Designing a minibinder against UPF0301 protein HUU28_01600

The target was the UPF0301 protein HUU28_01600 from Planctomycetota.

Target sequence: MAHELIVTPGVFLAAAPDLLDPNFMHSVVLLCSHSEEGAYGLVLNRASNFRAREVLGSHDTLSRSTLRVYVGGPVSLDTLQILHRAPDVIQGGLPLVPGLWIGGELDDIGRLCVDDPTRAERDVRLYLGYSGWGAGQLEGELSSGSWLPAPGKLERIFQFDTERLWRDVITDLGPEFRPLAFEPPEPEWN

Starting binder: RRFRDLEDLLRRFRRRPRALAIEKQTMTLDDGDGVQQFQTYKLRDVDDDDDDDVSEFFAAMLELAR

Predicted starting complex, target first:
């Protein structure tokens, strides 16, 4: 009766409500790699207050781009990761799952930002940093219930309202998960 | 408070933004069926003998994005 989701690239890892690590609380991670040696992913719903023009100021066209910059995780925060669904205009990336590419030429992204900024905002995501797990670590965290695996969906990866993403992914799992999605937010403190 | 110190660091970065150099790099994915590579980009301060300010900027960005 119950189906188990195989945890492979393209799957979402939704933080369980009791996962209190500040890097991952209420996060949705897109799993990009999972092997015996470890795992790699990008937190989808941690927007920074920065736009591309503020961090990519040395690039010809991205120095004027309003693309939002996200924080993909705490590892290598000085390293830019790219997700996109515009392979007709962005070359150089690696297909991760159907319809989704990781990486890509910055010159192509910059050109898209100039030529069709609405499409760039819709179909390109920029991340600083990433999330990593060592050998066996993700498996242990799955076993202890720290992550709720969910099917990946392109519309969720590119969802503009990232503040709702965690709740949306939890409710996508089915009605039995809705109580988790509507637990009270953290108290307002400090 | 620490939160205010982090906001102040980010404010100083925005007041005097530095043109970070962009270096193309390669990351490796191991997806169980093979090893594949894709491009990432490292952002570096060109005066990199002491880049503690840039590291602190990225750490502050992470803290405030939580």
């Amino acid at each position: 009766m119950a189906h188990e989701l195989i945890v492979t690239p393209g799957v979402f890892l939704a933080a369980a409500p009791d996962l209190l690590d500040p890097n991952f609380m209420h996060s949705v991670v897109l799993l990009c790699s999972h092997s015996e040696e470890g795992a790699y992913g990008l937190v989808l719903n941690r927007a920074s207050n920065f736009r591309a023009r503020e961090v990519l100021g040395s690039h010809d066209t991205l120095s004027r781009s309003t693309l939002r910059v996200y924080v993909g995780g705490p590892v290598s925060l000085d390293t830019l990761q790219i997700l996109h669904r515009a392979p007709d205009v962005i070359q150089g990336g690696l297909p991760l799952v159907p319809g989704l590419w990781i990486g890509g030429e910055l010159d192509d992204i910059g050109r898209l930002c100039v030529d069709d900024p609405t499409r760039a905002e819709r179909d390109v995501r920029l991340y600083l940093g990433y999330s990593g797990w060592g050998a066996g670590q993700l498996e242990g965290e799955l076993s202890s219930g720290s992550w709720l695996p969910a099917p990946g969906k392109l519309e969720r990866i590119f969802q503009f309202d990232t503040e709702r993403l965690w709740r949306d992914v939890i409710t996508d799992l089915g009605p039995e998960f809705r109580p988790l999605a509507f637990e009270p937010p953290e108290p307002e403190w400090n | 408070r620490r939160f205010r110190d982090l906001e102040d660091l980010l404010r100083r970065f925005r007041r005097r933004p530095r043109a970070l150099a962009i270096e193309k790099q390669t990351m490796t994915l191991d997806d169980g069926d093979g090893v594949q590579q894709f491009q990432t980009y490292k952002l570096r301060d060109v005066d990199d003998d002491d880049d503690d300010d840039v590291s602190e900027f990225f750490a502050a960005m992470l803290e405030l994005a939580r």

Nothing here was measured: every structure and every statement about binding is a prediction.

The first round made the swap P17T, and predicted affinity increased. Pro17, in the binder's first helix, had no steady hold on the target, whereas Thr17 hydrogen-bonded to the backbone of target Glu54. Proline cannot donate a hydrogen bond, so this new polar link plausibly explained the gain, even though binder Arg14 let go of target Asn49 and Phe50. This design became the parent, the base for further swaps.

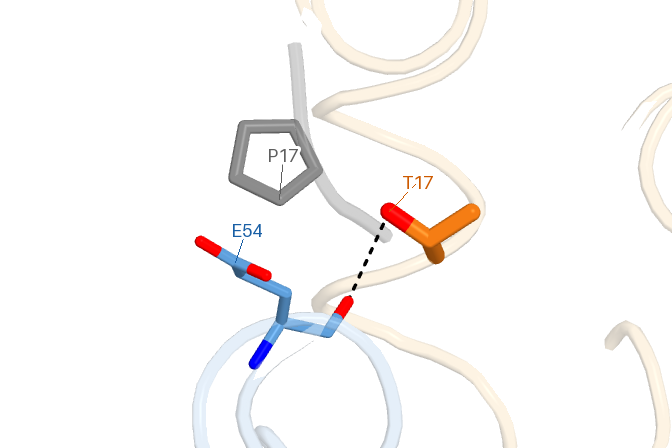
P17T beside target Glu54, with the old binder laid onto the new pose, the old side chain gray, the new one orange and the target blue. Each close-up shows one of several predicted models, with close polar atoms joined by dashes; the text counts only contacts that most of the models share.

Round two, L10D + R18K + L62I, ranked worse. Binder Leu10 had rested against target Phe50 and Glu54, and Asp10 kept neither contact; a carboxylate is a poor partner for both an aromatic ring and another acid. Lys18, like the arginine, only grazed the target. In the second helix, Ile62 traded target Pro74 and Leu77 for Phe50 and Val71. Losing Leu10 was a likely cause, though the swaps were not separated.

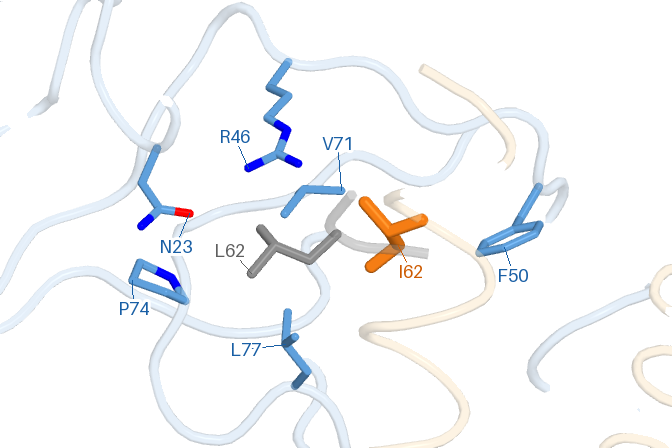
L62I with target Asn23, Arg46, Phe50, Val71, Pro74 and Leu77.

In round three, M27F + Q36V + S55A was predicted to bind better. On the binder's strands, Phe27 took over the methionine's contacts with target Tyr40 and Tyr130, and Val36 lay against target Leu94 as the glutamine had. In the second helix, Ala55 packed against target Asp78, where serine had made no lasting contact. Valine suits a strand and a leucine neighbor, and alanine favors a helix, but no single swap could be credited. All three joined Thr17 in the new parent.

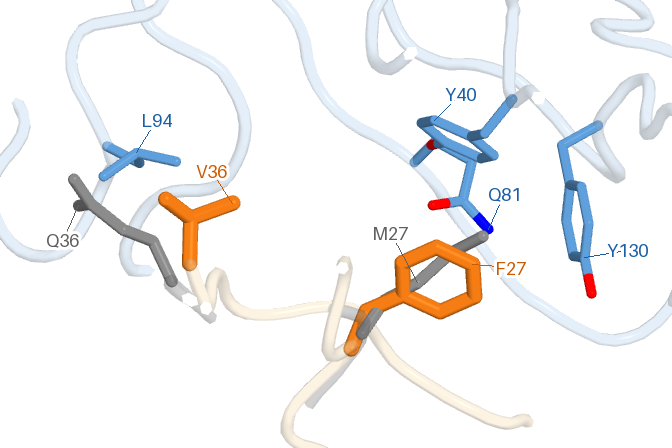
M27F and Q36V with target Tyr40, Gln81, Leu94 and Tyr130.

G34S, in round four, left predicted affinity about the same. Neither glycine nor serine in this binder loop made steady contact with the target, and the parent kept its glycine.

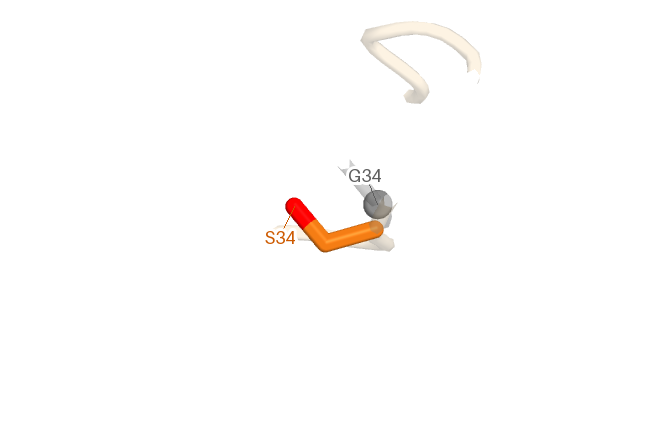
G34S, with no target residue near enough to draw.

Round five brought D5E + R14Y + L62F, and predicted affinity was far lower. Binder position 5 stayed off the interface. The parent's Arg14 packed against target Glu54 and hydrogen-bonded to the backbone of Ser63, and Tyr14 did neither. Leu62, which in this parent sat among target Phe50, Val71, Leu77 and Leu128, gave way to a phenylalanine that kept those neighbors and added Ser48. The lost contacts pointed toward position 14, though crowding at 62 could not be excluded.

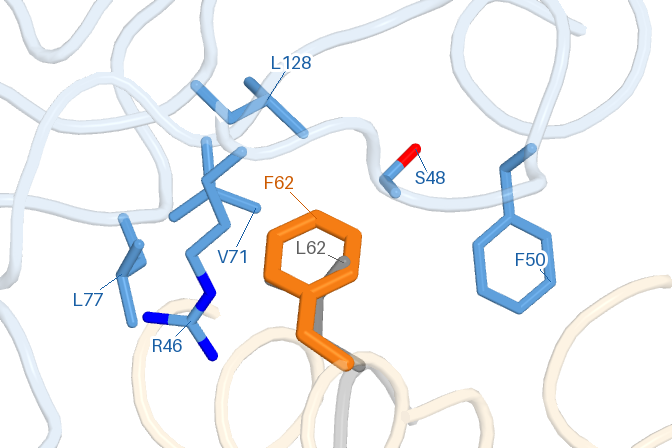
L62F with target Arg46, Ser48, Phe50, Val71, Leu77 and Leu128.

With V35G in round six, the design ranked far worse. Neither residue at this position in the binder's second strand had a steady target contact, so direct interactions did not explain the result. Glycine is a poor strand former and may have loosened the binder's fold. Farther away, binder Phe13 lost target Phe50 and Val55.

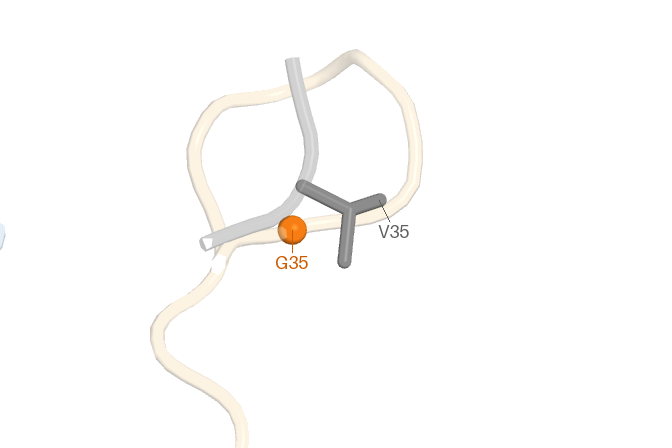
V35G, with no target residue near enough to draw.

Round seven's L20K + D31T + F58Y was predicted to bind far worse. In the parent's loops, the backbone of Leu20 hydrogen-bonded to target Ser58 and Asp31 merely brushed Ser33 and Ser35. Phe58, in the second helix, packed against target Leu77, Asp78 and Leu128. The variant could not be placed reliably on the target, so its contacts were unknown. Burying a tyrosine hydroxyl between leucines was one possible cost.

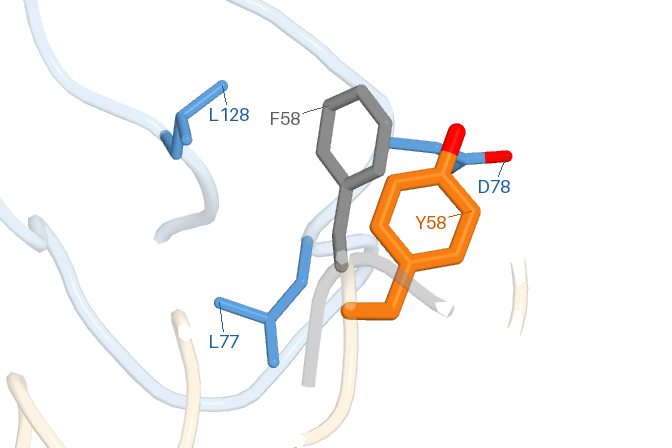
F58Y with target Leu77, Asp78 and Leu128, the variant laid onto the parent's pose.

Round eight tested R14Y alone, and predicted affinity decreased sharply. This time Tyr14 still touched target Glu54, but the hydrogen bond to the Ser63 backbone was gone, and binder Leu10, Phe13 and Thr17 each lost a contact as well. Arginine's long, positively charged donor seemed to help seat the first helix. This swap by itself could have accounted for the drop in round five.

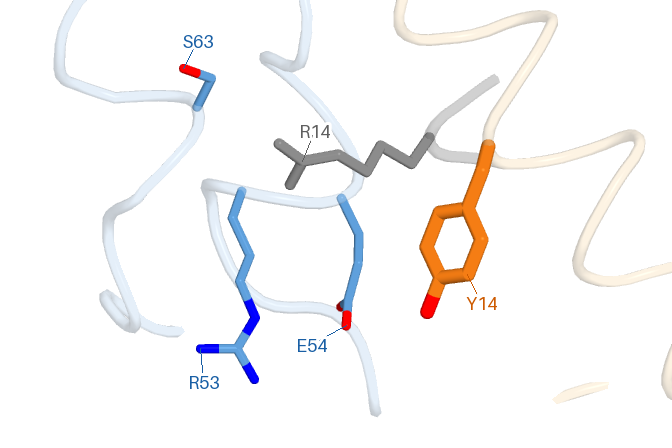
R14Y with target Arg53, Glu54 and Ser63.

L29V, in round nine, was predicted to be very harmful. Val29, in the binder's first strand, touched target Ser33 and Tyr40 just as leucine had, so its partners gave no explanation. A shorter, beta-branched side chain may have filled the space less well or shifted the binder, whose Phe13 and Arg14 lost packing contacts.

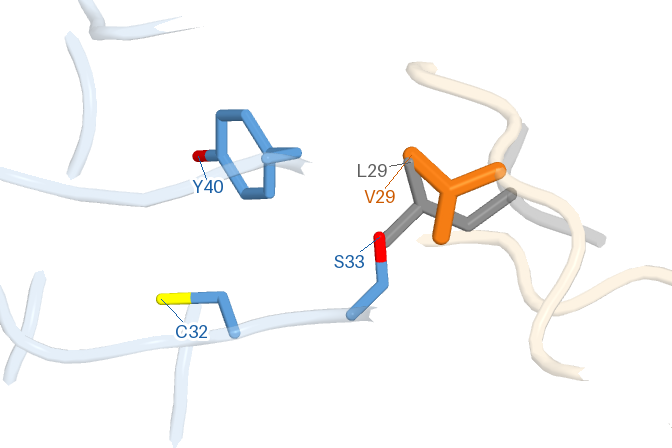
L29V with target Cys32, Ser33 and Tyr40.

Round ten made the swap F58L, and predicted affinity was lower. Leu58 still met target Asp78 but no longer reached Leu77 or Leu128. The smaller side chain apparently left unfilled a hydrophobic patch that the ring had covered.

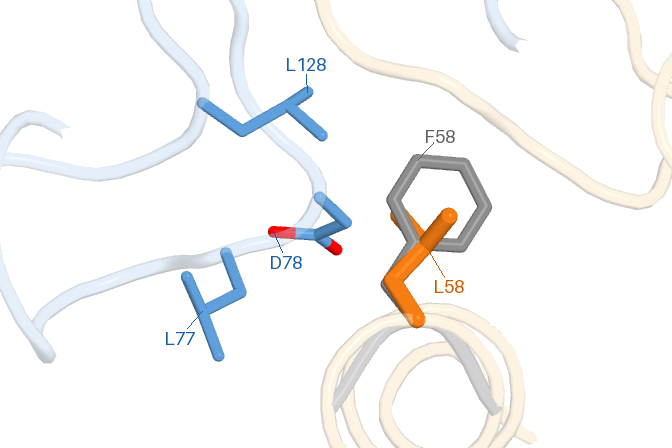
F58L with target Leu77, Asp78 and Leu128.

R14H ranked worse in round eleven. His14 held neither target Glu54 nor the Ser63 backbone, and binder Phe13 and Thr17 slipped off target Val55. Histidine is shorter than arginine and mostly uncharged, and like tyrosine it seemed unable to supply arginine's reach and charge.

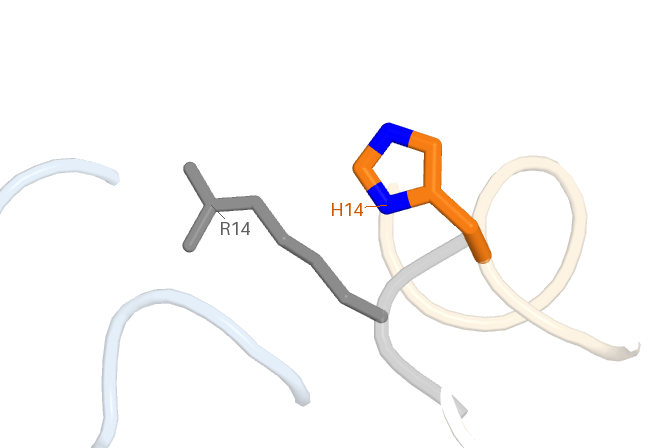
R14H, with the old binder laid onto the new pose and no target residue near enough to draw.

In round twelve, Q39N was predicted to bind worse. Gln39, in the binder's second strand, had packed against target Gly92 and hydrogen-bonded to Glu105. One methylene shorter, Asn39 settled against Gly103 and Gly104 and bonded to the Gly104 backbone. The replacement bond evidently did not compensate, suggesting that the amide's reach mattered.

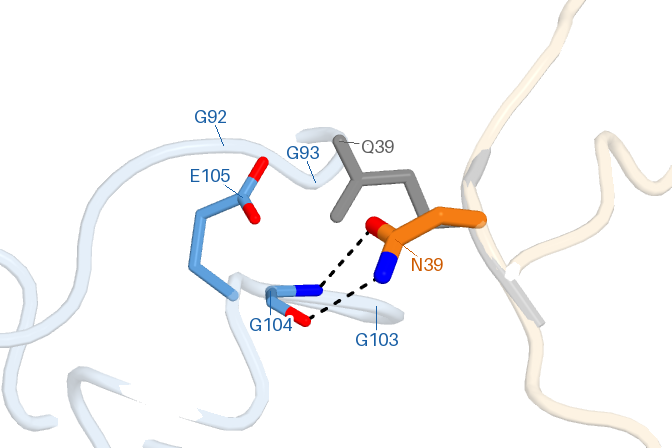
Q39N with target Gly92, Gly93, Gly103, Gly104 and Glu105.

K42R, in round thirteen, ranked about level with the parent. Arg42, also in the second strand, kept the packing against target Thr79 but lost lysine's salt bridge to Asp78. That ion pair therefore seemed to contribute little. Lys42 stayed in the parent.

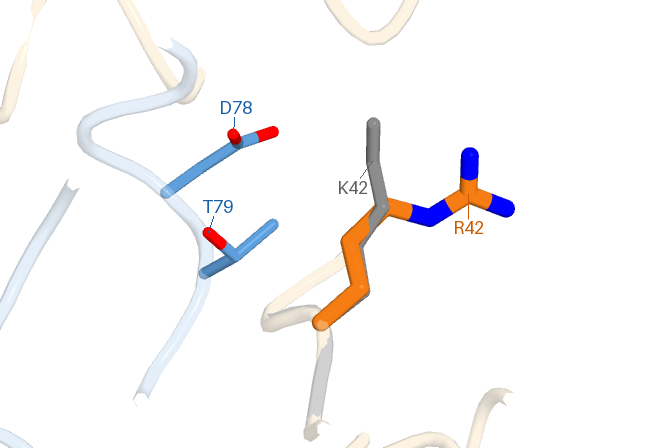
K42R with target Asp78 and Thr79.

Round fourteen combined L43V + F58I + L62V, and predicted affinity decreased steeply. Binder Val43 preserved the backbone pairing with target Asp78 and added a contact with Val55. Ile58 kept phenylalanine's partners and also touched target Phe50, but Val62 retained only Val71, losing Phe50, Leu77 and Leu128. All three side chains were smaller and beta-branched, so thinner packing and a less stable second helix were both plausible.

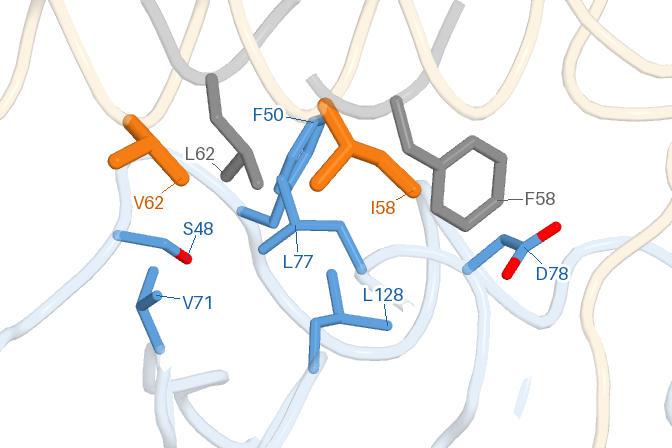
F58I and L62V with target Ser48, Phe50, Val71, Leu77, Asp78 and Leu128.

For L20Y + K24N + L43M in round fifteen, predicted affinity was much lower. Binder Tyr20 kept the backbone bond to target Ser58, and Met43 kept its pairing with Asp78 while packing against that residue and Val55. Asn24, in the first strand, lost the salt bridge that lysine had made to target Glu105. That was the clearest local loss, but it was never isolated.

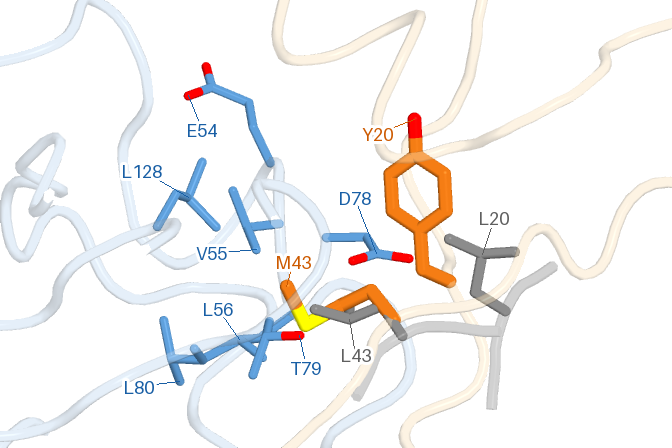
L43M and L20Y with target Glu54, Val55, Leu56, Asp78, Thr79, Leu80 and Leu128.

F27S, in round sixteen, was predicted to be harmless. Ser27 gave up the packing against target Tyr40 and Tyr130, yet the ranking barely moved. The ring thus appeared dispensable, hinting that round three's gain owed more to Val36 or Ala55. The parent retained Phe27.

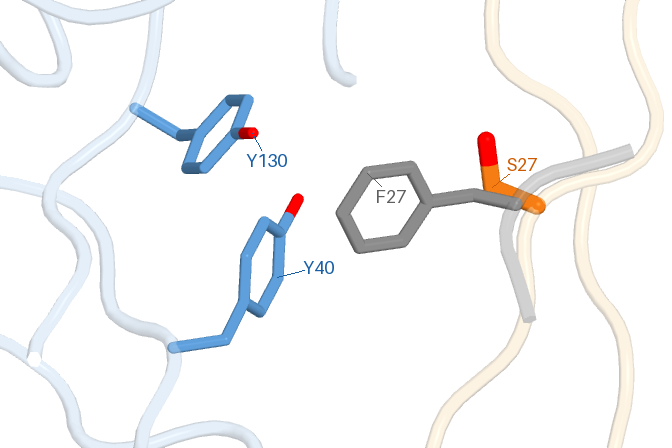
F27S with target Tyr40 and Tyr130.

In round seventeen, I22L + Q37I + R66K ranked worse. Leu22, in the binder's first strand, kept target Leu56 and His59 and added Leu106. Ile37 and Lys66 lost only glancing contacts, with target Leu94 and Asn49 respectively. These small changes did not explain the decline.

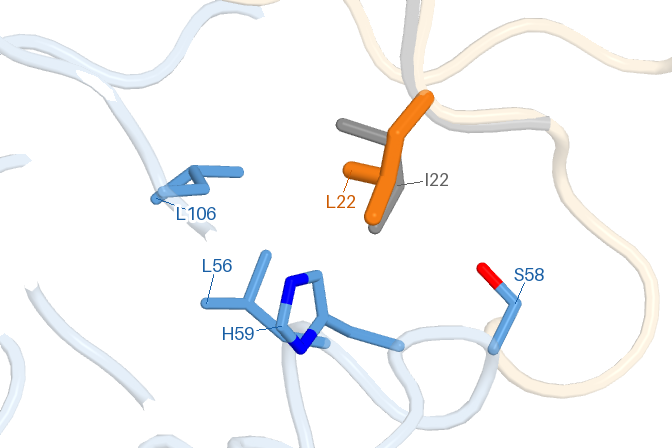
I22L with target Leu56, Ser58, His59 and Leu106.

Round eighteen, T17N + L43V + F58M, was predicted to bind far worse. The parent's Thr17 hydrogen-bonded to the backbones of target Glu54 and Gly57 and packed against Val55, whereas Asn17 only leaned on Glu54. Val43 again preserved the backbone pairing, while Met58 kept target Leu77 but lost Asp78 and Leu128. Both helices lost contacts, and either could have driven the drop.

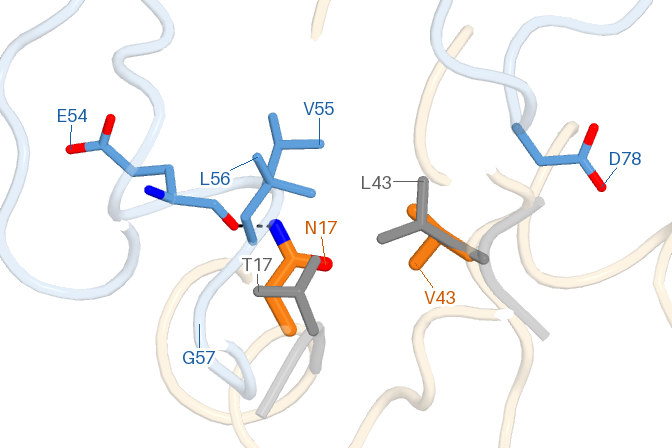
T17N and L43V with target Glu54, Val55, Leu56, Gly57 and Asp78.

The best design overall was the one from round three, carrying P17T + M27F + Q36V + S55A. It ranked far better than the start, and its interface was predicted with confidence.

Final binder: RRFRDLEDLLRRFRRRTRALAIEKQTFTLDDGDGVVQFQTYKLRDVDDDDDDDVAEFFAAMLELAR

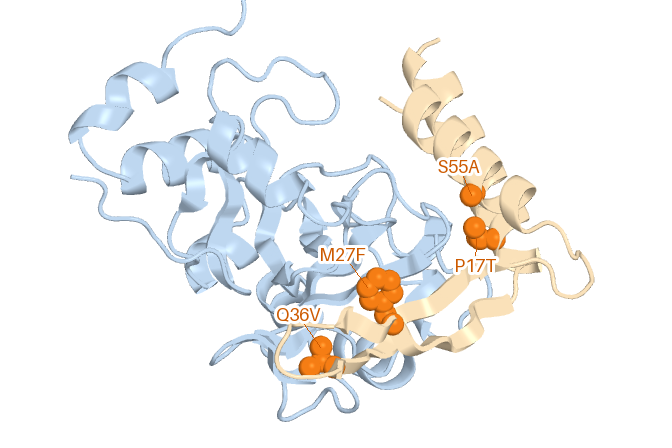
The final complex, with the target pale blue, the binder pale orange and the side chains that differ from the start as orange spheres.

For this target, the predictions favored a first helix that paired hydrophobic packing with hydrogen bonds to the target's backbone. Binder Leu10 and Phe13 covered target Phe50, while Thr17 bonded to Glu54 and Gly57 and Arg14 reached Ser63. On the second helix, they favored an aromatic ring at 58 against target Leu77 and Leu128, with leucine at 62 extending the packing to Phe50 and Val71, although position 62 was only changed in combinations.

Along the strands, the predictions favored leucine at 29 against target Tyr40, valine at 35, probably for the fold, and glutamine at 39, long enough to reach target Glu105. Lys24 also paired with Glu105, with weaker evidence of its worth. Binder Tyr41 and Leu43 paired backbones with target Leu80 and Asp78, and Phe38 packed against target Tyr40, Leu94 and Ile102, but Phe38 and Tyr41 were never varied. Positions 27, 34 and 42 tolerated the swaps tried. The predictions argued against a ring at 14, glycine at 35, shorter side chains at 29, 39 and 58 and, less certainly, an acid at 10.